Researcher: Which surface of the target, a CdiA-CT RNase A domain-containing protein from Streptomycetaceae bacteria, does this antibody Fv cover?

Target: MRTRSATYPDRETAQWATQQVVTANEQLIHRWLAQSTRARLSIEAAWPARQEPVGRVLLQAMMLAGREPVEVRAARVVLRRDPARPHGFAVHATFPIHL

Starting design: VH: QVQLVQSGAEVKKPGSSVKVSCKASGYTFTDYYMEWVRQAPGQGLEWMGIINPRLSFTDYNQRFKGRVTITADESTSTAYMELSSLRSEDTAVYYCARGNFLSSNALDLWGQGTLVTVSS VL: DIVMTQTPLSLSVTPGQPASISCRSSQSLLDDLGDTYLHWYLQKPGQSPQLLIYEASNRASGVPDRFSGSGSGTDFTLKISRVEAEDVGVYYCMQSLQPPFTFGQGTKLEIK

Predicted complex (target, then binder):
């Protein structure tokens, strides 16, 4: 299902969610850096028990039906390789997702 | 000047081994993959394998299983490809090529090629 | 292994005329992030291959703008808007999505 809009409510939430996604996927990141030639890596995490949502998402089907965005408790981060960084990667994109 | 310079042509007997060197200059050796591609006379290009010089990770085309070893020496910015148990079918030009992490592993710099002739 | 199929295998072109080369992969070269793992190379007579186009449509540094690449998924095209004498050689497409990385058979471009 195509996403038309995905927004974090503020910078602090974006930073928190991004760090949590990276931390939750450390082993996958390490394998990607060591053993893959893929240019980017998509990783995600979810916090279903979190009291506050991490963002809002509008899917194409929802937009066509005239519905408002829904609050979500999951995020995706896309990493790119960056050999100049100590860890070997940088954040390319970060956004909330509807699972 | 950014370049890859390979060792000279070799003539080998069947059953022997060859080791081709590829010296990189003008760029940071460990920021790129190094890959090996061969071309038999009048034929197309055939990928042989890859090394990540920073992590020493290697991967090989299964067609060469057990006969190809790719290594890298960071201190001299030099990659090596060794092909063992040579056959006449291994007669080819062997290229090293730099794989760019930021361009989905496009081979953006190539050595001059090394002709290896295997004859009895 | 991903099989790469080029057509035509040989092409003879009058200088100043366009040329078009097709490359087809046995499986999609587009990943779920929108990256395309298809590259084009030119091997001029007596020379090493050189990168022309990376990621289907991006010209490598120093490549004239008469070269363009297009396509997605499994079908890719290299176009030369006006062929010049220096464009003679063998053109190869290559996939870098998964090992073993593989090339098309090559398309020989000649001037007539």

Modeller: It covers the end of a helix, the loop and strand that follow, and a patch of strand and loop later in the sequence. Numbering is sequential along each chain. The structures and changes in binding described here are predicted rather than measured.

Researcher: What does heavy-chain Tyr33Phe, in CDR-H1, do?

Modeller: It is predicted to boost binding and becomes the current lead. Removing the hydroxyl costs a hydrogen bond to the backbone of target Ser36, but the ring still rests against target Thr37. Elsewhere, heavy-chain Asn52 gains a hydrogen bond to the backbone of target Ala34, and heavy-chain Leu102 meets target Arg81, which may outweigh the loss.

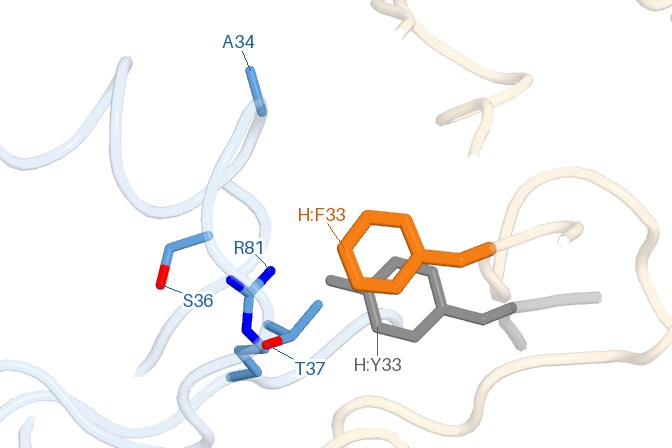
Heavy-chain Tyr33Phe, with the old side chain gray, the new one orange, and target Ala34, Ser36, Thr37 and Arg81 blue. Each close-up shows one of several predicted models, with close polar atoms joined by dashes; the discussion ignores those that don't recur across predictions.

Researcher: And light-chain Leu33Tyr, in CDR-L1?

Modeller: That ranks worse than the current lead. Leucine lies against target Arg40, Leu41, Ser42 and Val78, and its backbone hydrogen-bonds to Arg40. The variant cannot be placed reliably, but tyrosine may be too bulky for this strand surface.

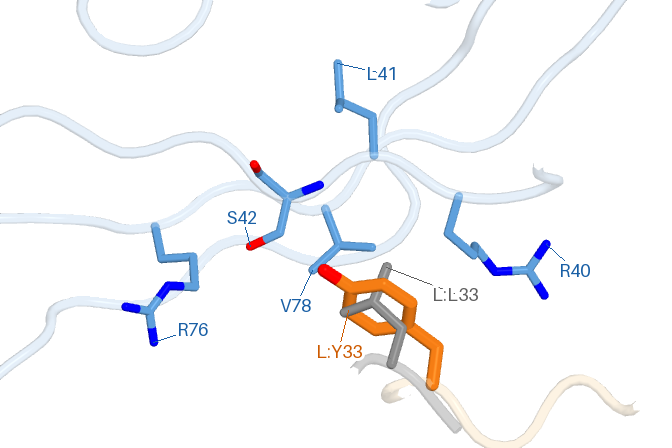
Light-chain Leu33Tyr with target Arg40, Leu41, Ser42 and Val78.

Researcher: How does heavy-chain Asn105Arg fare in CDR-H3?

Modeller: It brings a large predicted loss. The compact, neutral asparagine sits against target Thr37. There is no dependable structure for the variant, though a long, positive side chain may be hard to accommodate beside a loop that carries target Arg38.

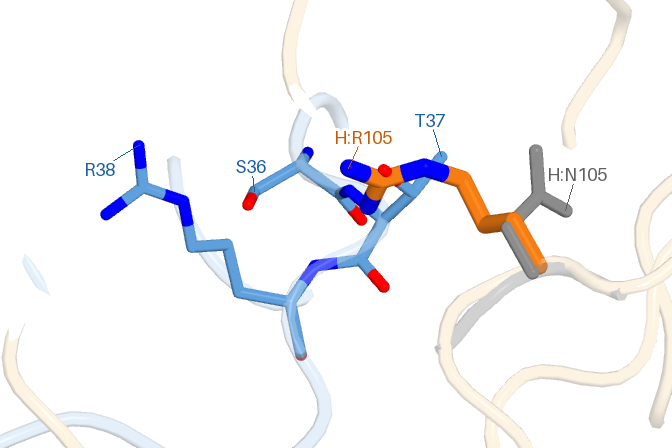
Heavy-chain Asn105Arg overlaid on the earlier design's pose, with target Ser36, Thr37 and Arg38.

Researcher: What about heavy-chain Asn52Leu, in CDR-H2?

Modeller: The predicted effect is negative. In the current lead, asparagine hydrogen-bonds to the backbone of target Leu33 and Ala34, where the helix ends. Leucine is similar in size, but its side chain cannot make such bonds. That is a likely cause, although the new contacts are uncertain.

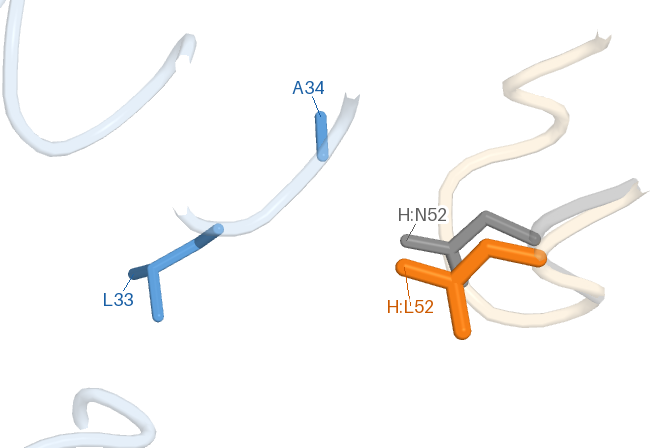
Heavy-chain Asn52Leu overlaid on the earlier design's pose, with target Leu33 and Ala34.

Researcher: What happens with heavy-chain Ile50Ala, also in CDR-H2?

Modeller: It is predicted to diminish binding. Isoleucine only grazes target Thr37, and the variant's placement is unresolved, so the contacts explain little. The larger side chain might support neighbouring antibody residues.

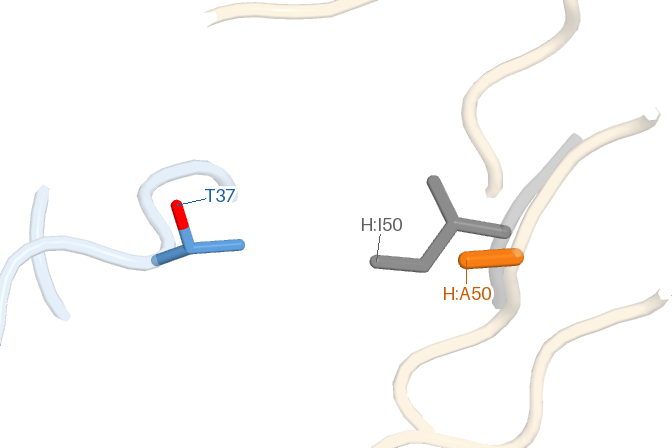
Heavy-chain Ile50Ala with target Thr37.

Researcher: And heavy-chain Phe57Asn, further along that loop?

Modeller: It ranks worse. The phenylalanine ring covers target Ala34 and Gln35 on the helix. The substitution trades that broad face for a small polar amide, but without a trustworthy model of the variant, the cause of the loss stays open.

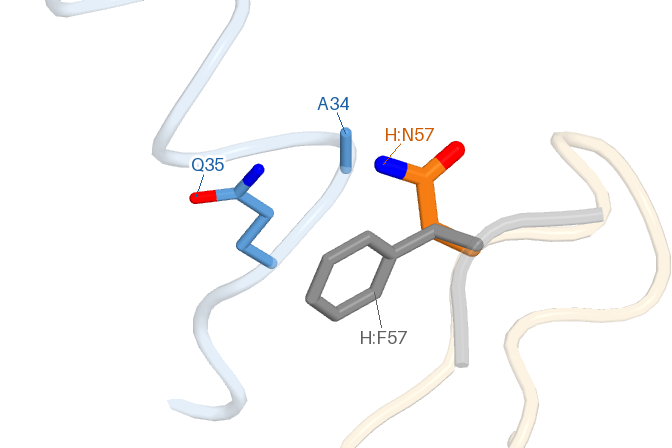
Heavy-chain Phe57Asn with target Ala34 and Gln35.

Researcher: How does heavy-chain Asn52Ile compare with the current lead?

Modeller: It ranks far worse. Like leucine, isoleucine cannot replace the side-chain hydrogen bonds to the backbone of target Leu33 and Ala34. Its branch close to the main chain may also strain CDR-H2, though no reliable structure confirms this.

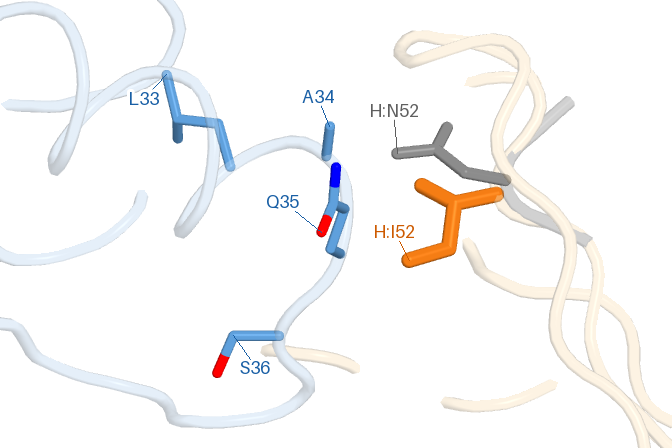
Heavy-chain Asn52Ile overlaid on the earlier design's pose, with target Leu33 through Ser36.

Researcher: What does light-chain Tyr37Asn do in CDR-L1?

Modeller: It is predicted to diminish binding sharply. Tyrosine lies against target Arg38, and aromatic rings make good partners for arginine's long stem and flat charged tip. Asparagine's contacts are undetermined, but it probably offers too little surface.

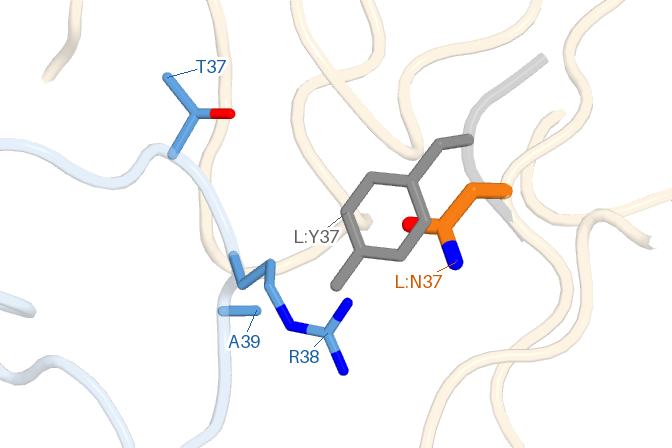
Light-chain Tyr37Asn with target Thr37, Arg38 and Ala39.

Researcher: And the heavy-chain Phe57Leu trial?

Modeller: The predicted loss is large. Leucine keeps the hydrophobic character of the ring that covers target Ala34 and Gln35, so hydrophobicity alone seems insufficient here. How this variant would sit on the target is unclear.

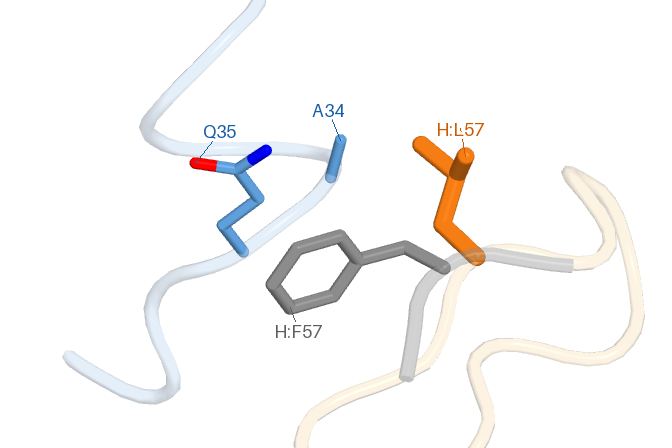
Heavy-chain Phe57Leu with target Ala34 and Gln35.

Researcher: Back in CDR-H1, what comes of heavy-chain Phe33Asn?

Modeller: The predicted effect is negative, so phenylalanine stays. The substitution removes the ring that meets target Thr37, and the resulting arrangement is uncertain. Both tyrosine and phenylalanine make that contact, which suggests an aromatic face is useful there.

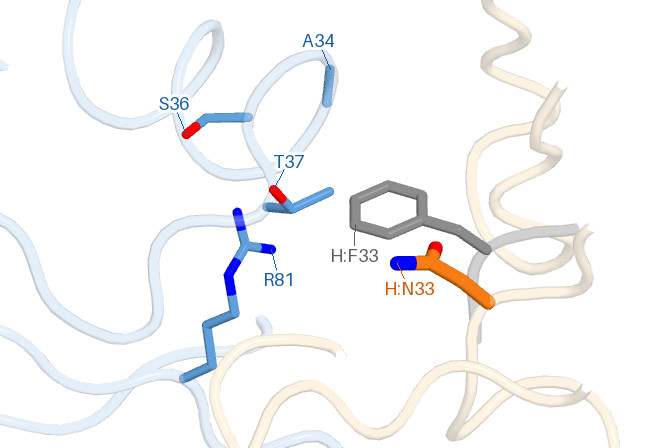
Heavy-chain Phe33Asn with target Ala34, Ser36, Thr37 and Arg81.

Researcher: What about heavy-chain Asp31Glu, in the same loop?

Modeller: Predicted binding is essentially unchanged, and the current lead keeps aspartate. Either acidic side chain touches target Pro83. Heavy-chain Arg54 gains a hydrogen bond to the backbone of target Pro86, while heavy-chain Asn52 loses its bond to target Ala34, and these shifts may cancel.

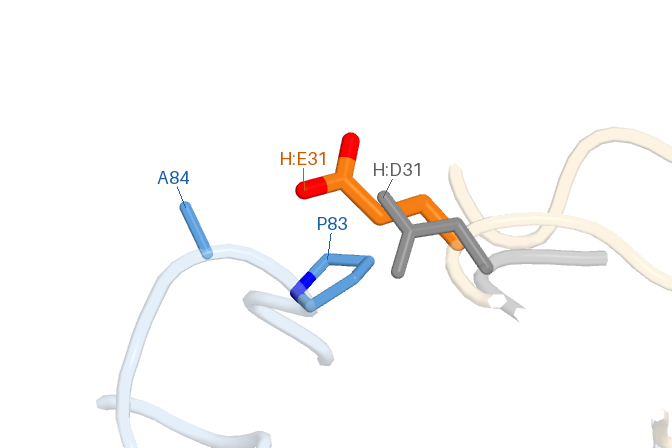
Heavy-chain Asp31Glu with target Pro83 and Ala84.

Researcher: How does heavy-chain Ser104Leu, in CDR-H3, rank?

Modeller: It ranks far worse. Serine only brushes target Thr37 and Ala39, so lost contacts hardly account for it. The variant has no credible placement, but leucine may need more room than this spot beside the target loop allows.

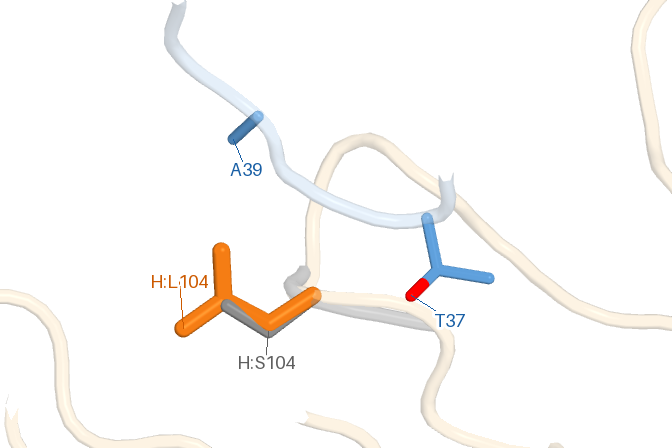
Heavy-chain Ser104Leu with target Thr37 and Ala39.

Researcher: And light-chain Tyr37Ile?

Modeller: The predicted effect is strongly negative. Isoleucine is hydrophobic but lacks the flat ring that tyrosine presents to target Arg38. Its own contacts are unresolved, yet together with the asparagine result, this suggests that shape and reach matter here.

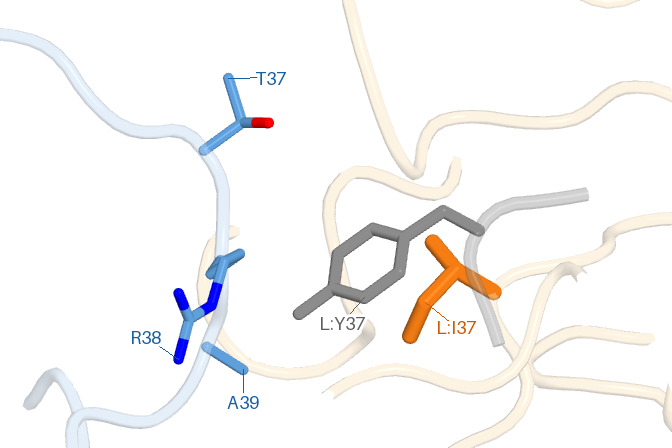
Light-chain Tyr37Ile with target Thr37, Arg38 and Ala39.

Researcher: What does heavy-chain Phe57Ser give?

Modeller: It ranks about level with the current lead and is not carried forward. Serine gives up contact with target Gln35, but still touches target Ala34 and hydrogen-bonds to its backbone. Heavy-chain Asn52 loses its bond to that residue, while heavy-chain Leu55 gains contact with target Leu33. The ring therefore seems replaceable, perhaps because little serine permits an arrangement that asparagine and leucine do not.

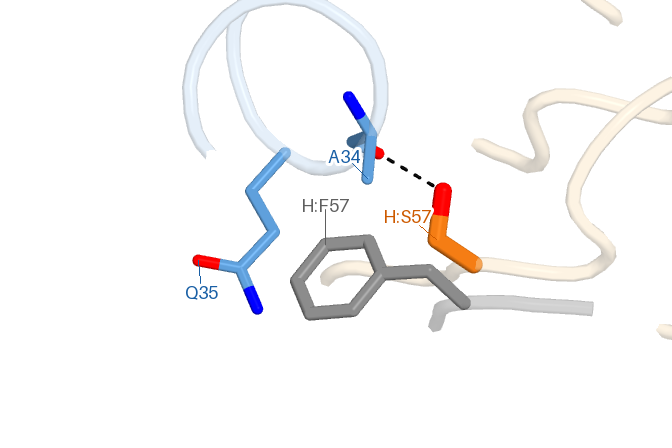
Heavy-chain Phe57Ser with target Ala34 and Gln35.

Researcher: What about heavy-chain Phe101Pro, in CDR-H3?

Modeller: It gives a large predicted gain and joins heavy-chain Tyr33Phe in the current lead. Phenylalanine contacts target Arg81, whereas proline meets both Arg81 and Pro83, although heavy-chain Leu102 loses its contact with Arg81. Proline's compact ring may fit this patch more closely, and its restricted backbone may hold the loop in a suitable shape.

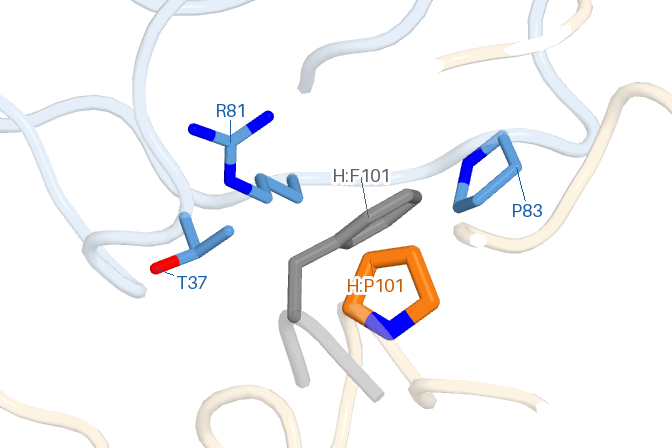
Heavy-chain Phe101Pro with target Thr37, Arg81 and Pro83.

Researcher: And heavy-chain Leu55Tyr, in CDR-H2?

Modeller: It is predicted to boost binding, and the current lead takes it on. In the preceding lead, leucine touches only target Ala34, while tyrosine extends along target His30, Leu33 and Ala34. The longer aromatic side chain probably helps by covering more of the helix face.

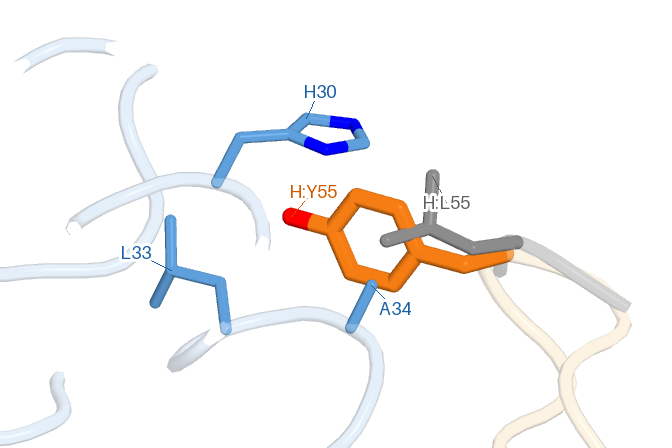
Heavy-chain Leu55Tyr with target His30, Leu33 and Ala34.

Researcher: How does light-chain Leu97Phe fare in CDR-L3?

Modeller: The predicted effect is neutral, so leucine remains. Both residues lie against target Arg38 and hydrogen-bond to it through their own backbone. That bond needs no particular side chain, and the ring appears to add little.

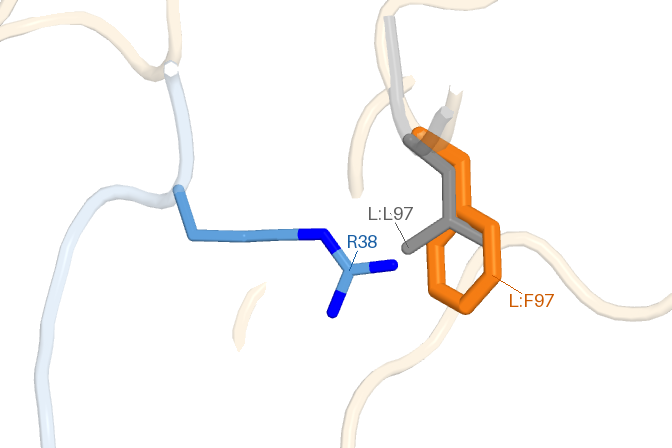
Light-chain Leu97Phe with target Arg38.

Researcher: What happens with light-chain Tyr37Arg?

Modeller: It brings a large predicted loss. In the current lead, tyrosine rests against target Arg38 and also hydrogen-bonds to the backbone of target Ala39. The variant's geometry is uncertain, but like asparagine and isoleucine, arginine lacks the aromatic ring, and its positive charge may also repel Arg38.

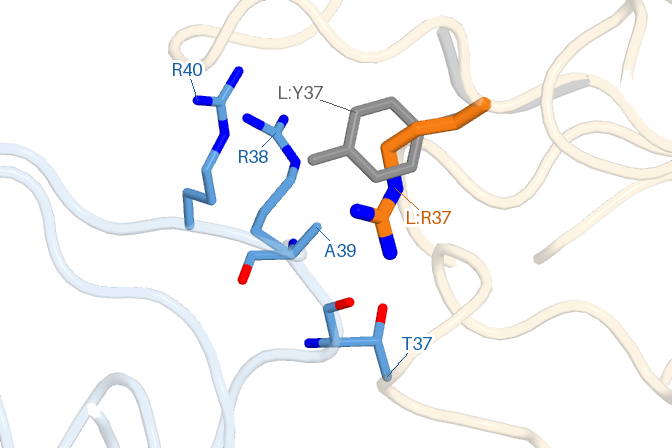
Light-chain Tyr37Arg overlaid on the earlier design's pose, with target Thr37 through Arg40.

Researcher: Which design ranks best overall?

Modeller: The one combining heavy-chain Tyr33Phe, Leu55Tyr and Phe101Pro with the unchanged light chain. It ranks far better than the start, and its interface is predicted with confidence.

Final design: VH: QVQLVQSGAEVKKPGSSVKVSCKASGYTFTDYFMEWVRQAPGQGLEWMGIINPRYSFTDYNQRFKGRVTITADESTSTAYMELSSLRSEDTAVYYCARGNPLSSNALDLWGQGTLVTVSS VL: DIVMTQTPLSLSVTPGQPASISCRSSQSLLDDLGDTYLHWYLQKPGQSPQLLIYEASNRASGVPDRFSGSGSGTDFTLKISRVEAEDVGVYYCMQSLQPPFTFGQGTKLEIK

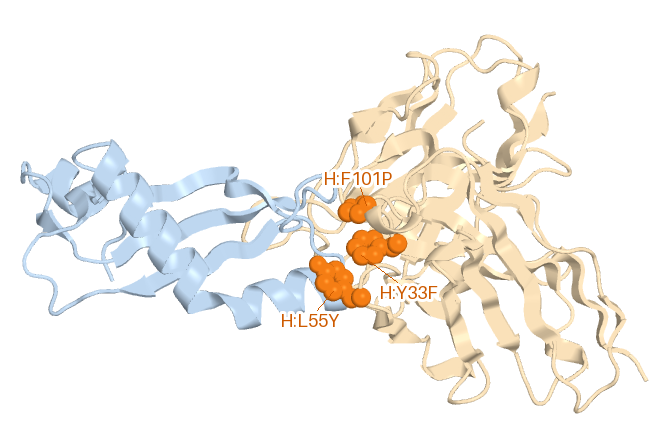
The whole final complex, with the target pale blue, the binder pale orange, and side chains that differ from the start as orange spheres.

Researcher: So what does this target want from a binder?

Modeller: The predictions favor aromatic rings around its central loop, with heavy-chain Phe33 and light-chain Phe101 against target Thr37, and light-chain Tyr37 against target Arg38. Nearby, they favor keeping heavy-chain Ile50 and the small, polar Ser104 and Asn105. On the strands, light-chain Leu33 supplies a modest aliphatic side chain, and light-chain Asp35 forms a salt bridge with target Arg40. No trial tests that aspartate or light-chain Phe101.

At the helix, they favor heavy-chain Asn52 for hydrogen bonds to the target backbone and heavy-chain Tyr55 for broad coverage. Against target Arg81 and Pro83, they prefer proline at heavy-chain position 101. There is some latitude for glutamate at heavy-chain 31, serine at heavy-chain 57 and phenylalanine at light-chain 97.

In the heavy chain, the predictions argue against asparagine at 33, alanine at 50, branched hydrophobic residues at 52, leucine or asparagine at 57, leucine at 104 and arginine at 105. In the light chain, they argue against enlarging Leu33 to tyrosine or giving up the ring of Tyr37.